Mutating a minibinder against a bacterial thioesterase

A glycine sits among the strands that form this site on a thioesterase from a Rhodobacterales bacterium. Having no side chain, it leaves room in a surface that mixes hydrophobic, polar and charged residues.

Target sequence: MKNQISIKEISKKLKDIFPQVADKYEIISLKSNYSEVKLLSNNKNLRPGNTISGPSMFELADLSFYIAIMASTDLGDKSVTTNVSINFIKKPLLSNLLGISQIKKMGKRLVVGDVEILSEDKKQIYAQALFTYSIPRN

Starting 70-residue minibinder: DAEVERFRREVARLARRYVSSPEEGRLLEAVVRALVAALEAGGSRSVDEALRIAERQARQIQREMREANQ

All structures and binding effects here were predicted by computation, and none was measured. The binder began with its second helix against the target's K104, G113 (that glycine), Q128 and L130, and its third reaching the target's N83, S85, K105 and V112. Each mutant was compared with the parent sequence, the best design up to that point. Mutations always refer to the binder.

L27N/R45E was predicted to destabilize the complex severely. L27, in the second helix, had rested against the target's K104 and G113, while the loop residue R45 hydrogen-bonded to the backbone of the target's F88. The mutant could not be placed reliably. Losing either a hydrophobic contact or a hydrogen-bond donor could have been responsible.

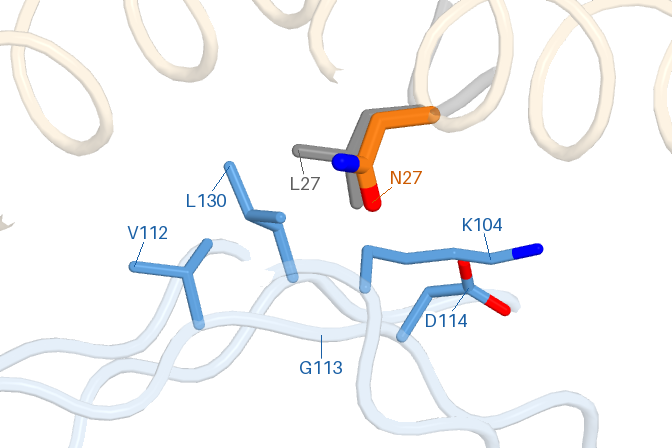
L27N near the target's K104, V112 and G113, with the old side chain gray, the new one orange and target residues blue. Each close-up shows one of several predicted models, with close polar atoms joined by dashes; the text counts only contacts that most of the models share.

M65D/E67L was also predicted to be strongly destabilizing. In the third helix, M65 had lain against the target's K105 and V112, and E67 only grazed the target's L110. No dependable pose emerged. Aspartate is a poor partner for valine, though the two mutations were not separated.

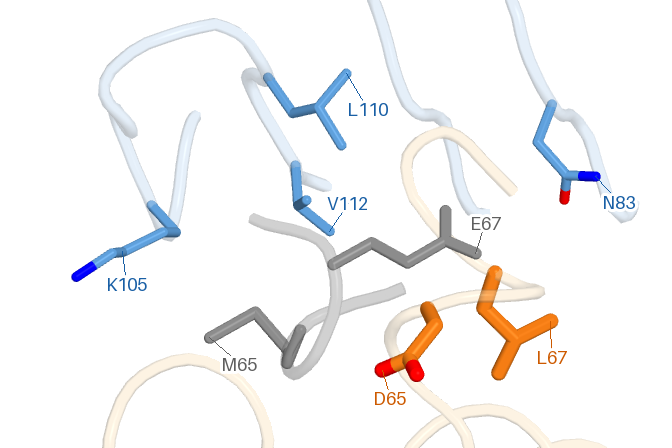
M65D/E67L laid onto the earlier design's pose, near the target's K105, L110 and V112.

For R45N/E64N, the prediction was a less stable complex. N45 lost the bond to the target's F88 backbone. N64, in the third helix, kept the glutamate's contact with the target's V112 and hydrogen bond to T132, but no longer packed against N83. Both replacements were shorter, so lost reach may have mattered.

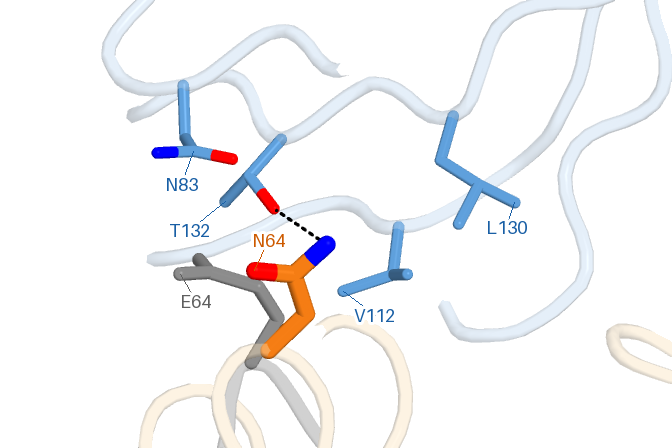
E64N among the target's N83, V112, L130 and T132.

V31A/A34L was predicted to destabilize the complex. In the second helix, V31 had touched the target's L130, whereas alanine merely brushed Q128. L34 extended the old alanine's contact with the target's Q128 to neighbors including N87, I89 and I125, but the binder's Q57 came off the target's L130. The added packing may not have made up for the smaller residue at 31.

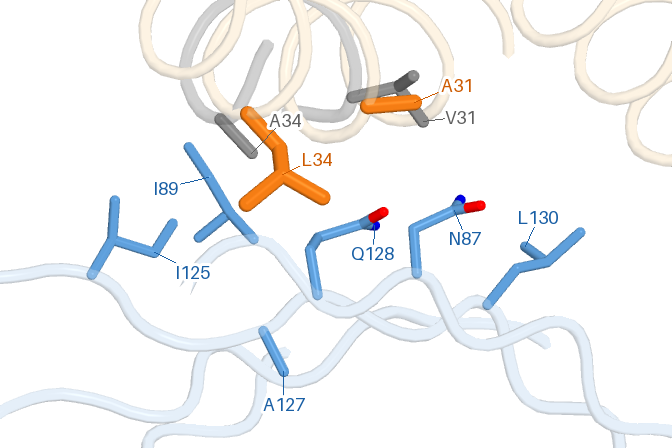
V31A/A34L beside the target's N87, I89, Q128 and L130.

A30P/N69S was predicted to stabilize the complex and became the parent sequence. A30 in the second helix had hardly reached the target's D114 and E116, and proline settled against both. The binder's R26 traded packing on the target's K104 for a backbone hydrogen bond. Near the binder's end, S69 gave up the asparagine's bond to the target's K105. The compact proline ring is a plausible source of the gain, but it was not tested alone.

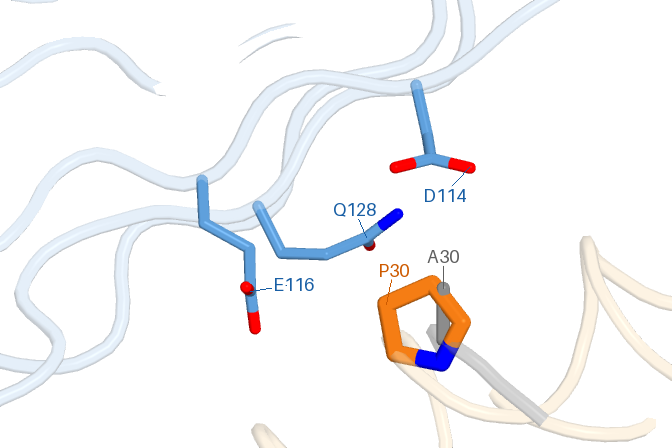
A30P beside the target's D114, E116 and Q128.

E23W brought a large predicted destabilization. E23, in the second helix, had only skimmed the target's K104 and K105, and the mutant had no trustworthy pose. So light a contact explains little, although tryptophan both added bulk and removed a negative charge near these lysines.

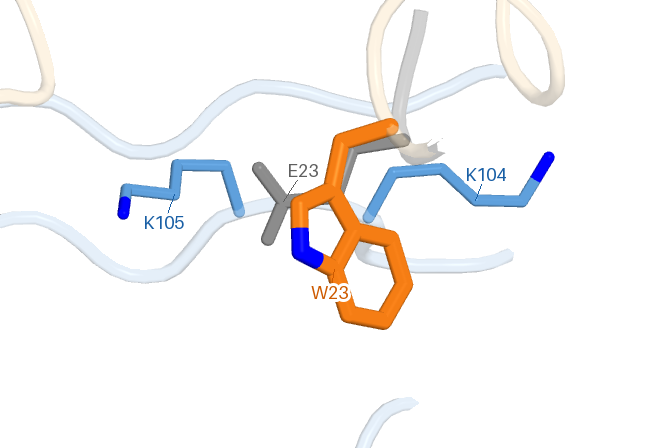
E23W near the target's K104 and K105.

A34K was predicted to destabilize the complex sharply. The alanine had nestled against the target's I89 and Q128, and with lysine no convincing arrangement was found. A long, charged side chain probably fitted poorly in this partly hydrophobic spot.

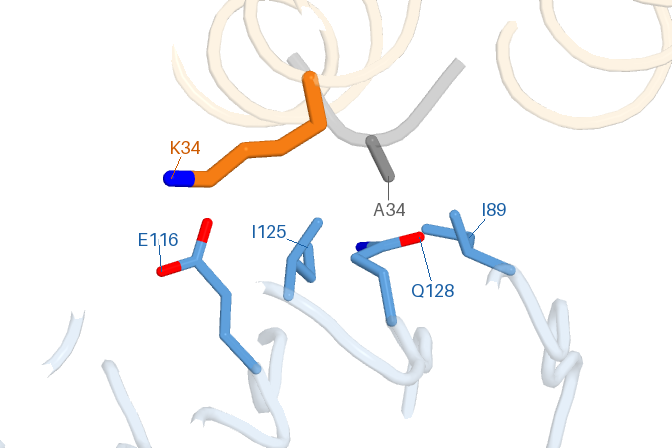
A34K near the target's I89, E116, I125 and Q128.

With V31G, the complex was predicted to lose stability. Valine had packed against the target's Q128, which glycine scarcely touched. The binder's P30 and A34 also lost packing, on the target's D114 and Q128 respectively. Glycine offers no side chain and favors helices poorly, so both the contact and the helix may have suffered.

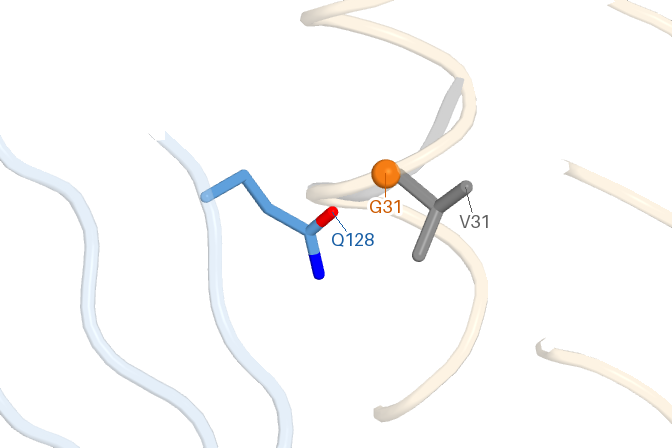
V31G next to the target's Q128.

L35M/E67D was predicted to stabilize the complex, and both mutations were carried forward. In the second helix, M35 brushed the target's I89, where leucine had made no lasting contact. D67 stayed as marginal against the target's L110 as glutamate had been, and the binder's Q57 gained a hydrogen bond to the target's Q128. These small shifts do not clearly explain the gain.

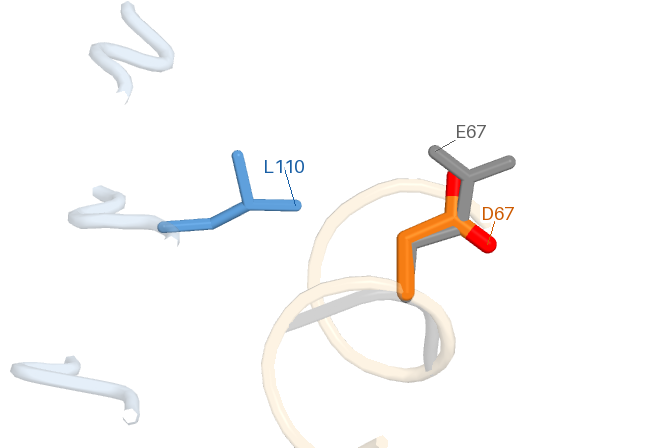
E67D beside the target's L110.

A steep drop in stability was predicted for P30A/R33L. Alanine gave up the proline's packing on the target's D114 and E116, and leucine, a turn further along, removed R33's salt bridge to that same E116. The binder's R26 also lost its backbone bond to the target's K104. The second helix seemingly depended on this acidic patch.

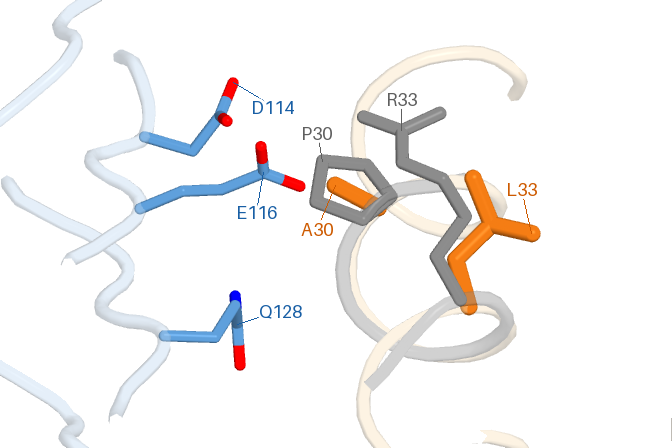
P30A/R33L facing the target's D114, E116 and Q128.

L27V/P30R was predicted to be heavily destabilizing. R30 formed salt bridges with the target's D114 and E116 and a hydrogen bond to the I100 backbone. V27, however, lost the leucine's hold on the target's V112 and G113, and the binder's R26 lost its backbone bond to the target's K104, leaving their positive charges close together. The new salt bridges apparently could not offset these changes.

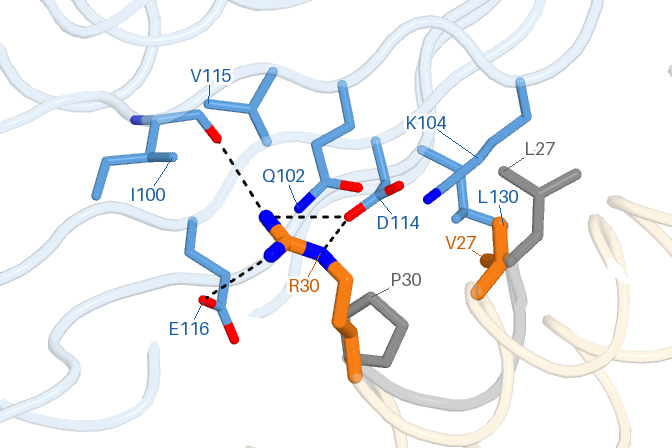
L27V/P30R near the target's I100, K104, D114 and E116.

L27Y/Q57A was predicted to destabilize the complex greatly. L27 had fitted against the target's K104, V112 and G113, and Q57 in the third helix had hydrogen-bonded to the target's S85 and Q128. The mutant's position was uncertain. Tyrosine may have been too large, and alanine could not replace the glutamine's side-chain bonds.

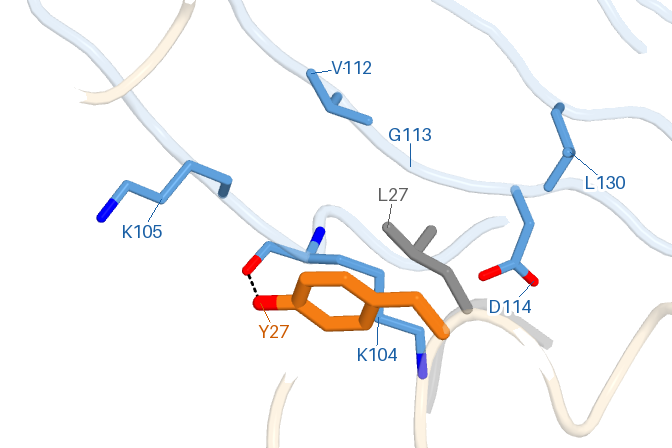
L27Y near the target's K104, V112 and G113.

L27N/D67E lowered the predicted stability. Asparagine kept contact with the target's K104 but left V112 and G113, and the binder's R26 lost its backbone bond to the target's K104. Position 67 still only grazed the target's L110. The polar residue at 27 was the likelier cause, although the mutant also undid part of an earlier gain.

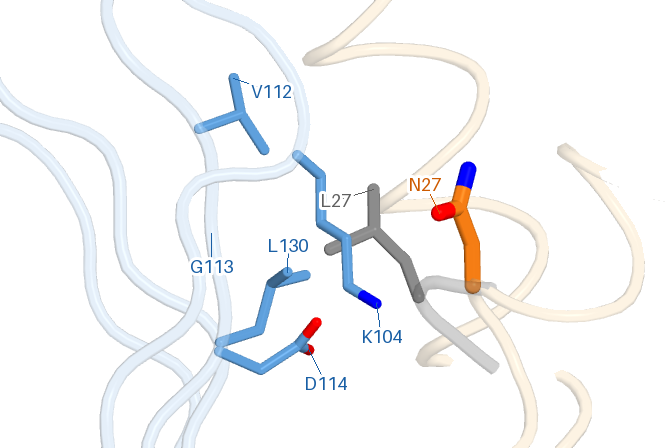
L27N beside the target's K104, V112, G113 and D114.

L27Y/A34V was predicted to destabilize the complex by a wide margin and yielded no reliable pose. It enlarged both the leucine over the target's G113 and the alanine against the target's I89 and Q128. Crowding at either place could have kept the second helix from seating.

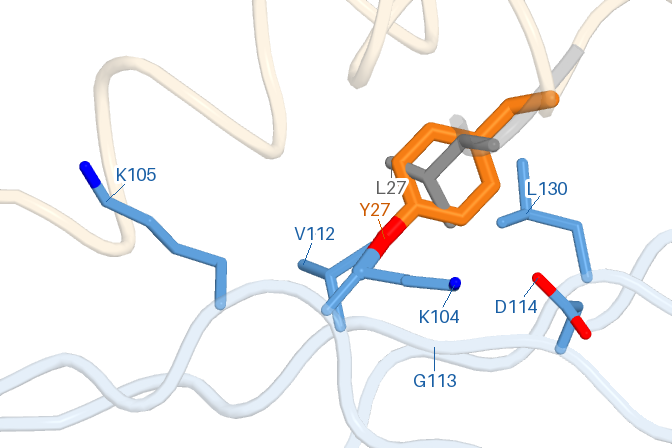
L27Y among the target's K104, K105, G113 and L130.

M65S was predicted to destabilize the complex. Serine hydrogen-bonded to the target's K105, and the binder's E23 gained a salt bridge to that lysine, but the methionine's packing on the target's K105 and V112 was gone. Hydrophobic coverage seemed to be worth more here than polar bonds.

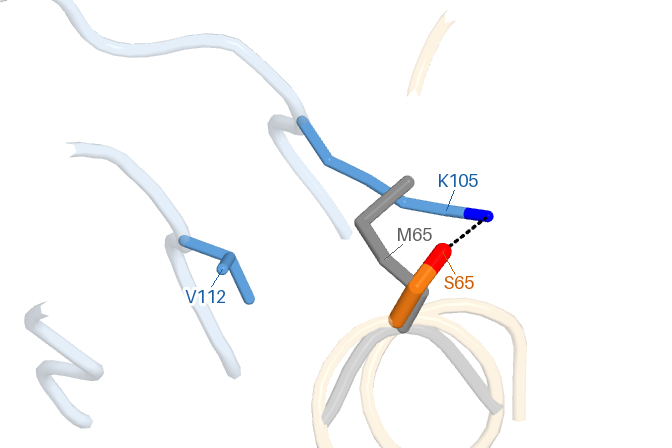
M65S beside the target's K105 and V112.

Q57T/E64Y left the predicted stability about the same, and the parent sequence was kept. T57 lost the glutamine's bonds to the target's S85 and Q128. Y64 lost the hydrogen bond to the target's T132 but spread across N83, V112, L130 and T132. Broader packing may have balanced the missing bonds.

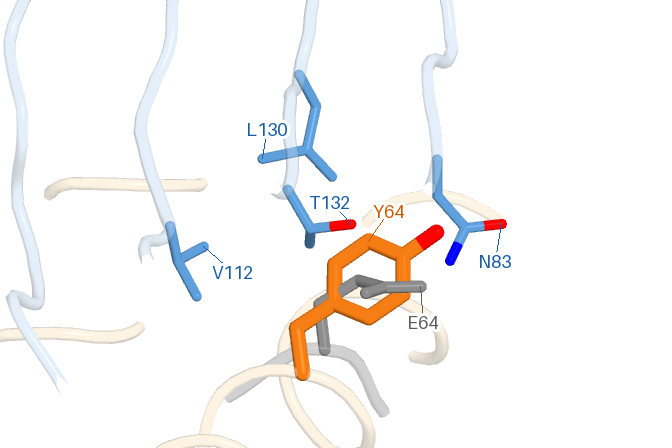
E64Y against the target's N83, V112, L130 and T132.

Q60N was predicted to stabilize the complex and was kept. In the third helix, glutamine had hydrogen-bonded to the target's N83 and touched L130, whereas asparagine bonded to the target's S85. The binder's Q57 gained a bond to the backbone of that serine. The shorter amide perhaps let both residues line up better with the strand.

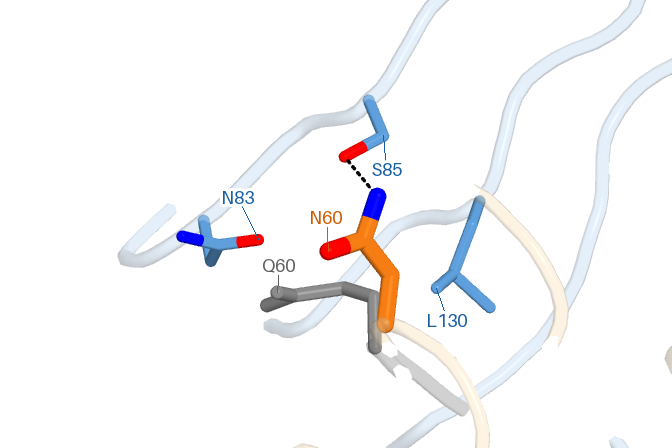
Q60N near the target's N83, S85 and L130.

The best design overall carried A30P/L35M/Q60N/E67D/N69S. It was predicted to form a far more stable complex than the starting binder, with a confidently modelled interface.

Final sequence: DAEVERFRREVARLARRYVSSPEEGRLLEPVVRAMVAALEAGGSRSVDEALRIAERQARNIQREMRDASQ

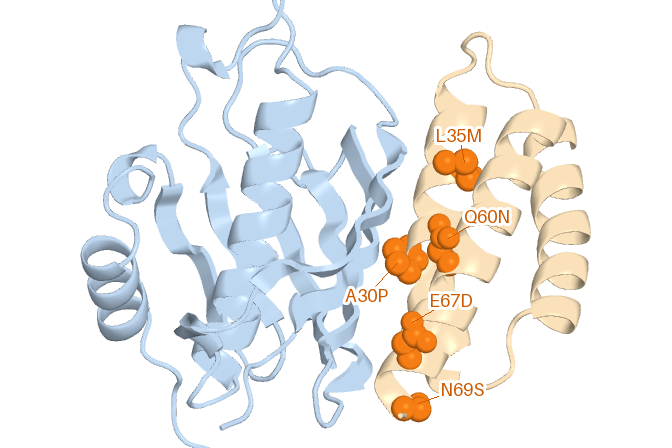
The whole final complex, with the target pale blue, the binder pale orange and side chains that differ from the start as orange spheres.

Against this target, the predictions favored closely fitting side chains along the binder's second helix: leucine at 27 over the target's K104 and G113, valine at 31 against Q128, and alanine at 34 beside I89. Binder P30 and R33 suited the target's acidic D114 and E116. Every mutant that changed L27 fared worse, though each carried a second mutation.

On the third helix, the predictions favored asparagine at 60 for the target's S85 and methionine at 65 for the target's K105 and V112. Binder I61 covered the target's L130, and loop residue R45 reached the target's F88 backbone. Binder Q57 and E64 supplied hydrogen bonds, but could be exchanged together for threonine and tyrosine with little predicted change.

The clearest things to avoid in the binder were tryptophan at 23, glycine at 31, lysine at 34 and serine at 65, each predicted to be destabilizing alone. New salt bridges did not rescue the mutants that gave up close hydrophobic packing at 27 or 65.